Student: What is the starting design, and how does it sit on this uridylate-specific endoribonuclease from Pocilloporidae?

Target: MRADIEVFVYFLLTFPFFASSVDLGPACQNMWKNAGNNLIVPTELTVDAVANANPLFTVVSGKGAVKVRSAVFQRFRDLMVDYQAAYPAPTQQHIDDFITAVTQPSGPMEAAFDYLKQQGSLPPSVTTLQQFKGVLNDLWFQNSNGFKHVFVGDLNANANTFTGFHNWYQFLLEQERNPTQTTNIAFSHLRPFVDKRLPYLLRGLTFRWRGANKAPQGSTSSMFVGTSPAFDLAMFTTCVLSGRAAGGGTIDCVCKVKGLGLGESTVEFTTVEDPLNKKVITAHPRNVK

Starting binder: MEIRELEGTPRFQRFARDLAAARAEAERSGAGDVSREAWRELEKPYTDLEARRFVALAALLNH

Predicted complex (target, then binder):
């Protein structure tokens, strides 16, 4: 029995890796459908893409404000507080509480779990959503900096640079931490793409974070916009684990999502797993078209 | 060994320099990206696992 997805693809990236391509089939639509707390642009979240605008993101009162008060967003904020310490290490209690919030039944992570189980992409011992929480803990948190890199950012104060930082809500939280000054976060590059295609995507974003520039010089960041941490984690987890059958490491995932009356979007995103210890290295969206 | 600890090792530092040189050559030639053949040459001194870990570390440092 051979995988139908073995494709030799030479990708045009800023860092040209030989990456395997994986089609996630119906998984992304199911994760989208189950995501009850993604914020809708512009009615629940506004994005101001004008150069030097501050803030870039603003949560609109009403439904947007209610969504960011939900358990997933609150448990995400609890982790962000831990990451503000001088030696940022989240407590295991806060990790467990976040994973519990992300794995609530009928959410996007259960859709990911169901797909992965159906595809045979999980260890045989992992047959329940409760057991899948251990997979998430091991992949993203235990002896792993994957969650910090992707969702929080990796600041190198000595080099005055950062890497990672692929989450819109962390960007918003850094905006709010010092709203009268631009010292926490300021963006300078203009071609964020916020479009009627779903999920919304920013790419080509250049910004300074706590005085640091993104490494390497000239690099940009990308983020899904308005999505809950549960949706982003589910998308990236599905890609990493599905990609193991295609050889692991760097995986370019593609799938389709039919939005709220906006037609069908093709979503492209990349995950990188350490092939030795099976931990997430980085993950980010590439395109929505 | 944790993947970030590889950054300080002589073997990764050689990989990183060779990758930078391959990128510079691709840019000078107008190719835009490092070719598949150049990747094969870059990876030759390393085991498959080591090269794949170095690629993953390079992705970490660029994204």
């Amino acid at each position: 029995m051979r995988a139908d997805i073995e494709v030799f693809v030479y990708f045009l990236l800023t860092f040209p890796f030989f990456a395997s391509s994986v089609d996630l089939g119906p998984a992304c639509q199911n994760m989208w459908k189950n995501a009850g707390n993604n914020l809708i642009v512009p009615t629940e979240l506004t994005v101001d893409a004008v150069a030097n605008a501050n803030p870039l993101f603003t949560v609109v009162s009403g439904k947007g404000a209610v969504k960011v008060r939900s358990a997933v967003f609150q448990r995400f904020r609890d982790l962000m507080v831990d990451y503000q310490a001088a030696y940022p290490a989240p407590t295991q209690q806060h990790i467990d509480d976040f994973i519990t919030a992300v794995t609530q039944p009928s959410g996007p992570m259960e859709a990911a779990f169901d797909y992965l189980k159906q595809q045979g992409s999980l260890p045989p011992s992992v047959t329940t959503l409760q057991q899948f929480k251990g997979v998430l803990n091991d992949l993203w948190f235990q002896n792993s900096n994957g969650f910090k890199h992707v969702f929080v950012g990796d600041l190198n104060a000595n080099a005055n640079t950062f890497t990672g930082f692929h989450n819109w809500y962390q960007f918003l939280l850094e905006q709010e931490r010092n709203p009268t000054q631009t010292t926490n976060i300021a963006f300078s590059h203009l071609r964020p793409f916020v479009d009627k295609r779903l999920p919304y995507l920013l790419r080509g974003l250049t910004f300074r974070w706590r005085g640091a520039n993104k490494a390497p010089q000239g690099s940009t960041s990308s983020m899904f916009v308005g999505t809950s941490p549960a949706f982003d984690l589910a998308m990236f987890t599905t890609c990493v684990l599905s990609g193991r059958a295609a050889g692991g490491g760097t995986i370019d995932c593609v799938c389709k999502v039919k939005g709220l009356g906006l037609g069908e979007s093709t979503v492209e995103f990349t995950t990188v797993e350490d092939p030795l210890n099976k931990k997430v290295i980085t993950a980010h969206p590439r395109n929505v078209k | 060994m944790e993947i970030r600890e590889l950054e300080g090792t002589p073997r990764f530092q050689r990989f990183a320099r060779d990758l930078a040189a391959a990128r510079a050559e691709a840019e000078r030639s107008g190719a835009g990206d490092v070719s598949r053949e150049a990747w094969r040459e870059l990876e030759k001194p390393y085991t498959d696992l080591e090269a794949r870990r170095f690629v993953a570390l390079a992705a970490l440092l660029n994204h």

Tutor: It is a 63-residue minibinder with four helices. Helices 2 and 3 rest against the target's Thr14 to Phe18, while helix 4 runs past the target's Val272 to Leu276. Every structure and outcome here is computed rather than measured. Each variant is compared with the reference, the best design so far.

Student: Take R23L, S35V, V55M and N62Y. Arg23 hydrogen-bonds to target Thr14's backbone and touches target Phe15, Ser35 has no steady partner, Val55 meets target Phe17, and Asn62 meets target Pro216. Positive, negative or null for affinity?

Tutor: Strongly negative, the prediction says, with no reliable pose. Losing Arg23's hydrogen bond may matter, but four substitutions share the blame.

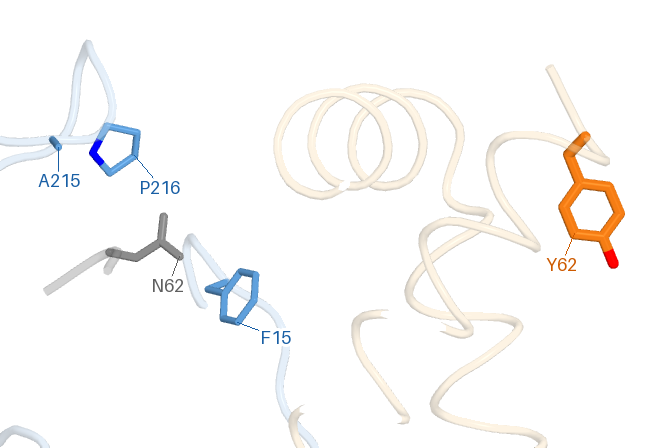
N62Y laid onto the reference pose near target Phe15, Ala215 and Pro216, with the old side chain gray, the new orange and target residues blue. Dashes in these pictures mark polar contacts in a single prediction; the text follows the consensus of the predictions, so the two can differ.

Student: Ala56 grazes target Val272, Glu273 and Ile281. Does A56L hold on as well?

Tutor: No, it is predicted to hold far less well and finds no dependable placement. Leucine probably overfills the space between helix 4 and that target strand.

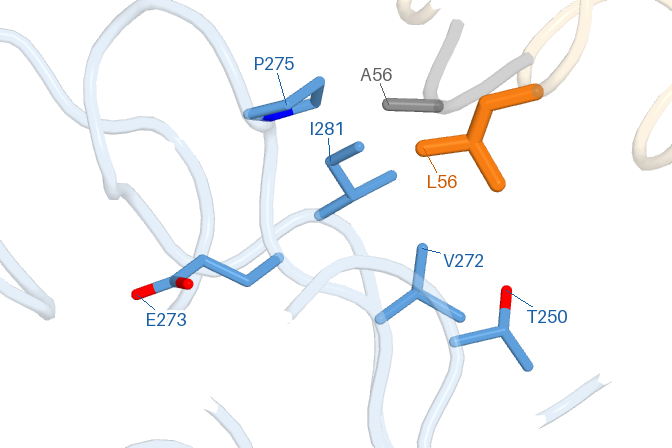
A56L near target Val272, Glu273 and Ile281.

Student: Next, E2V, I3L, D33E and R53K. Glu2 brushes target Asn143 and Asn277, Ile3 contacts target Asp274 and Ile281, Asp33 meets target Pro16, and Arg53 salt-bridges target Asp274. Is binding tighter?

Tutor: No, predicted binding is much weaker, and the pose is uncertain. Three substitutions are conservative, so exact shape may count, but none is isolated.

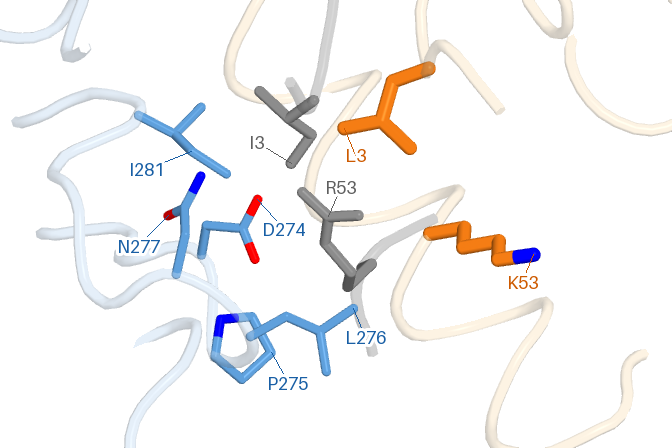
R53K and I3L near target Asp274, Pro275, Leu276 and Ile281.

Student: Ala58, on helix 4, has no steady target contact. Gain, loss or no change from A58L?

Tutor: A predicted gain, making this the reference. The pose shifts and Leu58 reaches target Phe15, probably burying hydrophobic surface that alanine cannot reach.

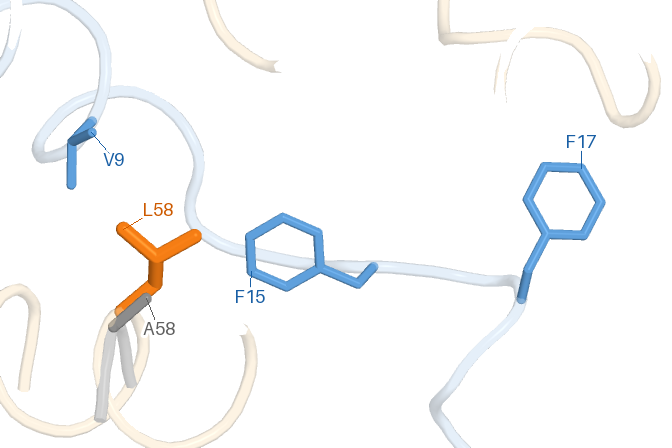
A58L near target Val9, Phe15 and Phe17.

Student: Consider Q13D, R23N, A59V and N62H. Gln13 has no steady partner, Ala59 touches target Val272, and Arg23 and Asn62 hydrogen-bond to the backbone of target Thr14 and Tyr10, respectively. Would this outcompete the reference?

Tutor: No, it is predicted to lose. In a shifted pose, Asn23 meets target Phe8, Val59 adds target Leu13, and His62 touches target Glu6 and Pro216. Both hydrogen bonds go, as does Trp39's contact with target Phe17, perhaps outweighing the new packing.

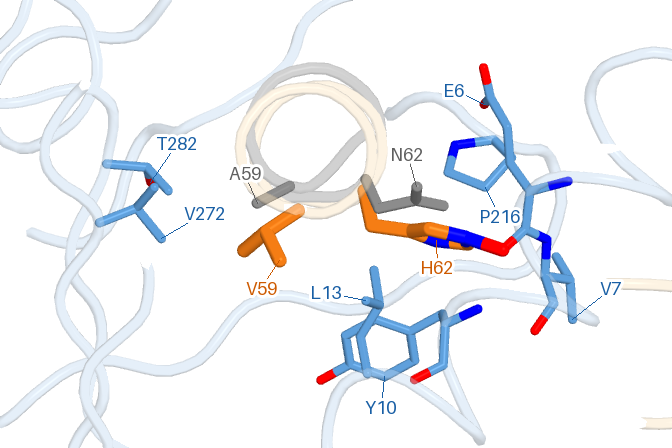
N62H and A59V near target Glu6, Leu13, Pro216 and Val272.

Student: How do you rate E7K, D48P, L58A and N62D? Glu7 and Asp48 lack steady contacts, Leu58 lies against target Phe15, and Asn62 bonds to target Tyr10's backbone.

Tutor: Very negative for predicted affinity. The binder moves, Ala58 loses its partner, and Asp62 only skims target Lys214 to Pro216. Undoing the leucine plausibly hurts, though proline could also disturb helix 4.

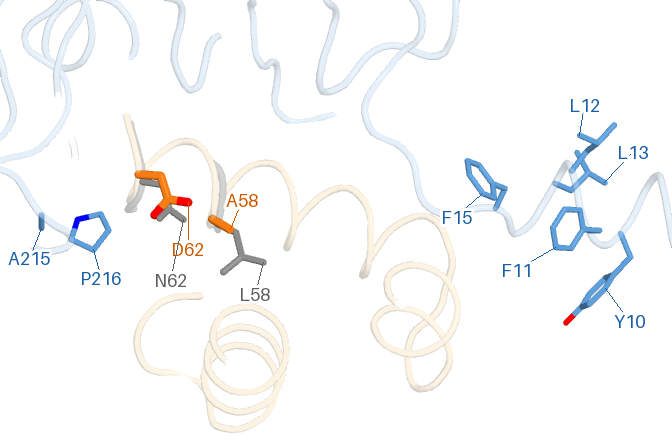
N62D and L58A near target Tyr10, Phe15, Ala215 and Pro216.

Student: Now A20V, V34I, S35T and R52K. Ala20 has no steady partner, Val34 and Ser35 graze target Phe17, and Arg52 touches target Phe18 and Pro275 while bonding to target Gly247's backbone. Does it hold as well?

Tutor: Yes, better in the prediction, and all four enter the reference. Lys52 keeps just the hydrogen bond, Val20 brushes target Glu6 and Val7, and a shift brings Leu58 against target Phe8. These modest contacts don't clearly explain the improvement.

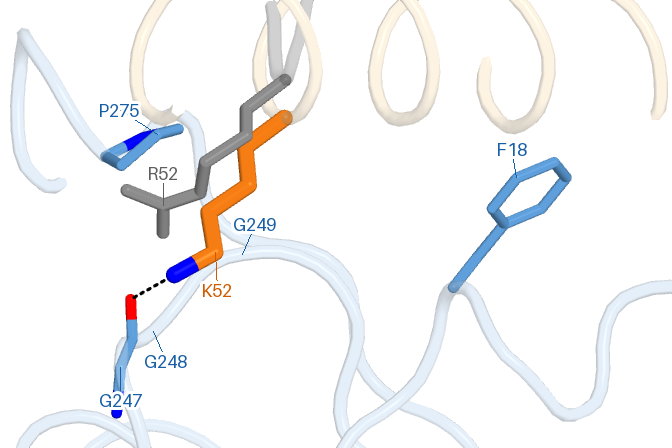
R52K near target Phe18, Gly247 and Pro275.

Student: Do R23S, I34V, L58F and A59V tighten binding? Arg23 now rests on target Tyr10, Ile34 skims target Phe17, Leu58 meets target Phe8 and Phe11, and Ala59 meets target Val272.

Tutor: No, modelled binding is far weaker. Ser23, Val34 and Phe58 find target Phe8, Phe15 and Leu12, respectively, while Val59 makes only glancing contact. His63 loses its backbone bonds to target His149 and His166, suggesting that the binder's end is poorly seated.

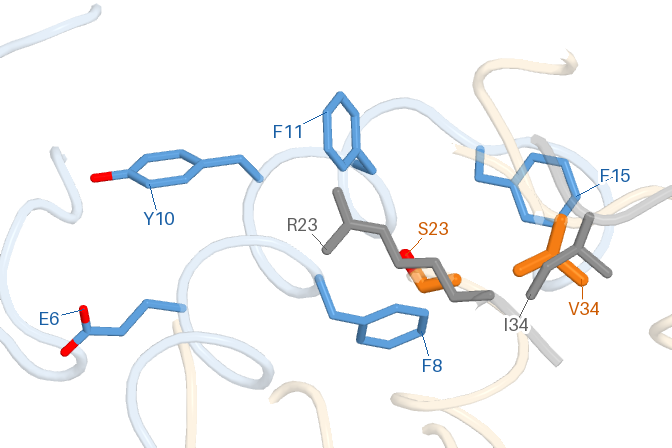
R23S and I34V near target Phe8, Tyr10 and Phe15.

Student: Gain, loss or no change from A24R, W39I, N62Y and H63Y? Ala24 lacks a steady contact, Trp39 covers target Phe17 and Phe18, and Asn62 touches target Pro216. His63 meets target His284 and bonds through its backbone to target His149, Gly164 and His166.

Tutor: A computed gain, so the reference takes all four. Arg24 salt-bridges target Glu6 and lies against target Tyr10, while Ile39 keeps both phenylalanines. Tyr62 adds target Phe8 and Phe11. Tyr63 adds target Phe11, Leu12 and Phe15, retaining the bond to His166. Aromatic rings plausibly suit this greasy helix, but credit is shared, and N62Y also appeared in an earlier losing variant.

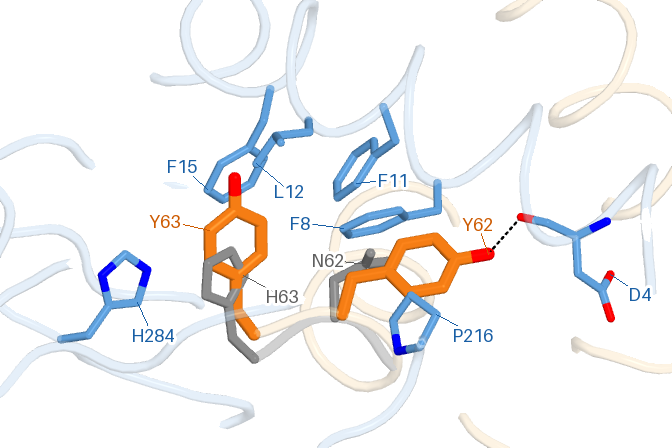
H63Y and N62Y near target Phe8, Phe11, Leu12, Phe15 and His284.

Student: Leu61 brushes target Thr163 and Ala215. Would L61K outcompete the reference?

Tutor: Plausibly not; the predictions look evenly matched, so Leu61 stays. Lysine brushes the same residues, suggesting an exposed position that tolerates charge.

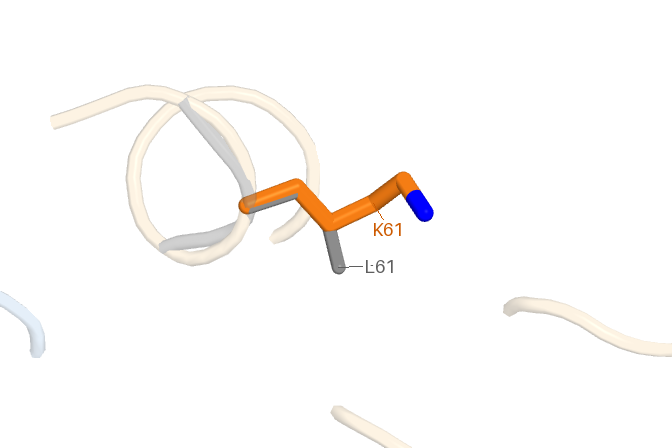
L61K, with no target residue close enough to draw.

Student: Rate V20A, R24I, E27I and Y62F. Val20 touches target Glu6, Val7 and Tyr10, Arg24 pairs with target Glu6, and Glu27 hydrogen-bonds to target Tyr10. Tyr62 meets target Phe8, Phe11 and Pro216.

Tutor: Negative, by prediction. Both polar links vanish. Ala20 moves to target Val9, both isoleucines to target Phe8, and Phe62 to target Val9, Tyr10 and Leu13. Those links may help fix which face of the target helix is bound.

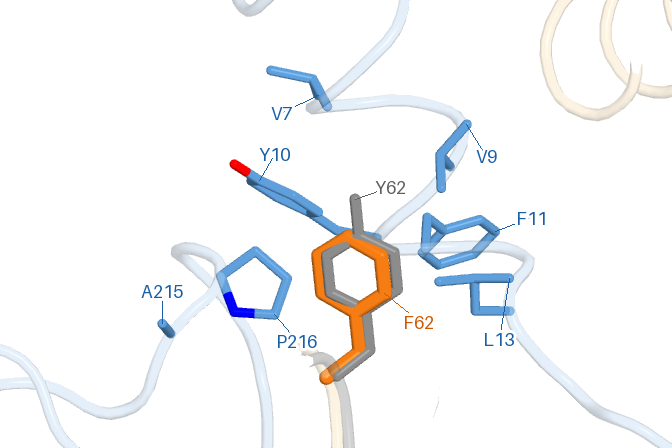
Y62F near target Val9, Tyr10, Leu13 and Pro216.

Student: Met1 just grazes target Leu276. Does M1I hold on as well?

Tutor: Yes, about as well in the model, and the reference stands. Isoleucine grazes the same residue, so this terminus probably contributes little.

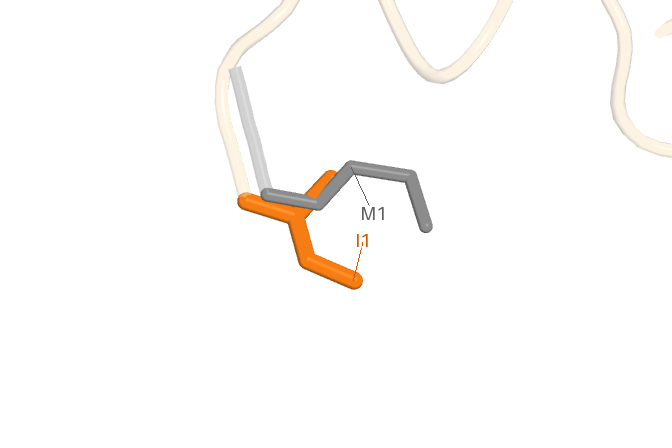
M1I, with no target residue near enough to show.

Student: The binder's own Phe15, on helix 2, contacts target Phe18. Does F15A bind more tightly?

Tutor: No, it is expected to bind far more weakly, with no trustworthy pose. The ring may both cover target Phe18 and support the binder's core.

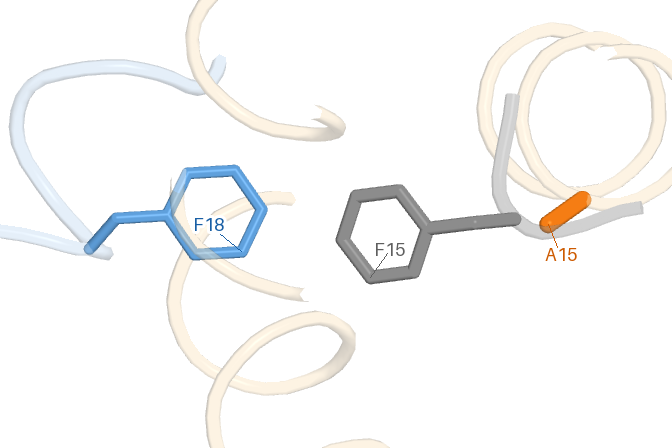
Binder F15A laid onto the reference pose beside target Phe18.

Student: Arg23 lies along target Tyr10 and Leu13 and bonds to the latter's backbone. Gain, loss or no change from R23A?

Tutor: A large predicted loss. Ala23 meets target Phe8 instead, and binder Phe15, Asp33 and Ile34 lose packing contacts. Arginine's long chain and hydrogen-bonding tip apparently anchor the helix, consistent with every variant that replaces it faring worse.

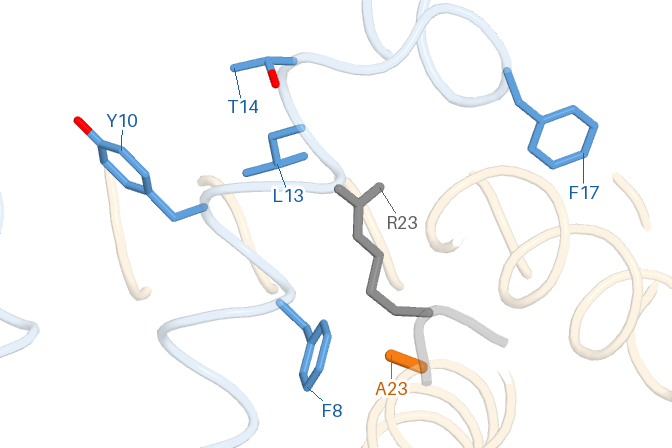
R23A near target Phe8, Tyr10 and Leu13.

Student: Would R36L, I39A, E43F and Y62L outcompete the reference? Arg36 skims target Phe17, Ile39 covers target Phe17 and Phe18, Glu43 touches target Phe18, and Tyr62 meets target Phe8, Phe11 and Pro216.

Tutor: No, the model has it losing. Leu36, Phe43 and Leu62 keep those partners, but Ala39 has no steady contact and binder Phe15 leaves target Phe18. Thinner cover over the phenylalanines is a possible cause.

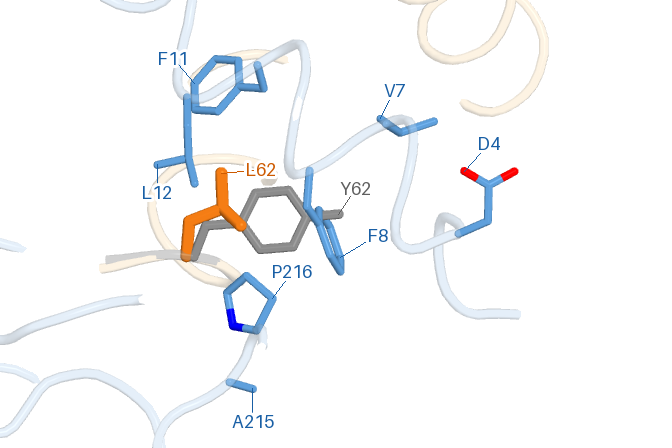
Y62L near target Phe8, Phe11, Leu12 and Pro216.

Student: Leu19 nestles among target Tyr10, Phe11 and Phe18. Is L19D positive, negative or null?

Tutor: Sharply negative in the prediction, with no settled pose. Burying a charge among aromatic rings is probably too costly.

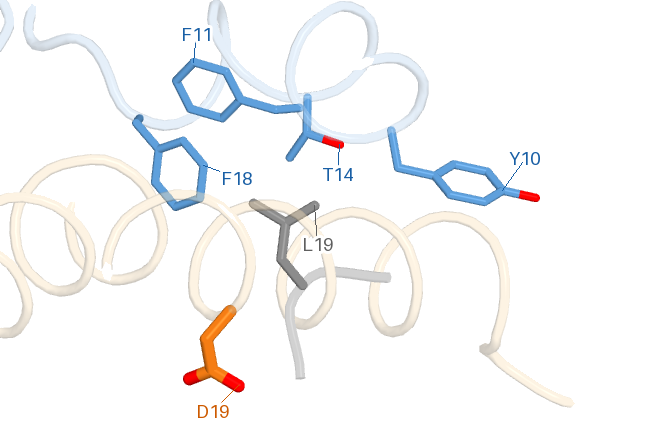
L19D laid onto the reference pose near target Tyr10, Phe11 and Phe18.

Student: Which design is best overall?

Tutor: The one carrying A20V, A24R, V34I, S35T, W39I, R52K, A58L, N62Y and H63Y. Its predicted binding is far better than the start's, with a confidently modelled interface.

Final binder: MEIRELEGTPRFQRFARDLVAARREAERSGAGDITREAIRELEKPYTDLEAKRFVALLALLYY

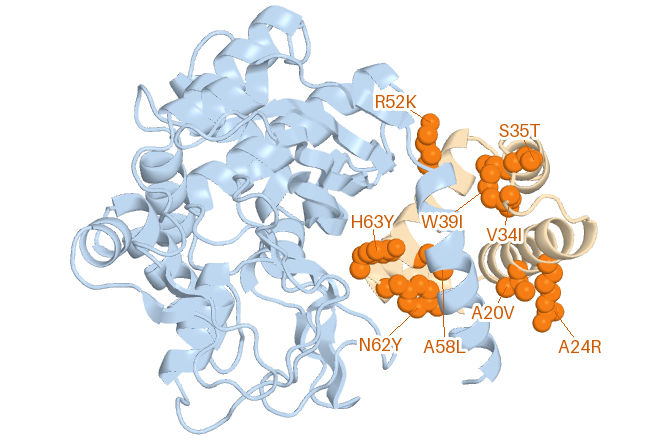
The final complex, with the target pale blue, the binder pale orange and side chains that differ from the start as orange spheres.

Student: So what does this target want?

Tutor: The predictions favor hydrophobic cover for its N-terminal helix, from binder Phe15, Leu19, Ile39, Leu58, Tyr62 and Tyr63. They favor polar anchors alongside: binder Arg23 to target Leu13's backbone, Arg24 to target Glu6, and Glu27 to target Tyr10. Helix 4 also keeps Lys52 bonded to target Gly247 and Arg53 paired with target Asp274. Support is clearest for binder positions 15, 19, 23 and 58, each changed alone, while 1 and 61 look tolerant. The predictions argue against bulk at 56, charge at 19, and small side chains at 15 or 23.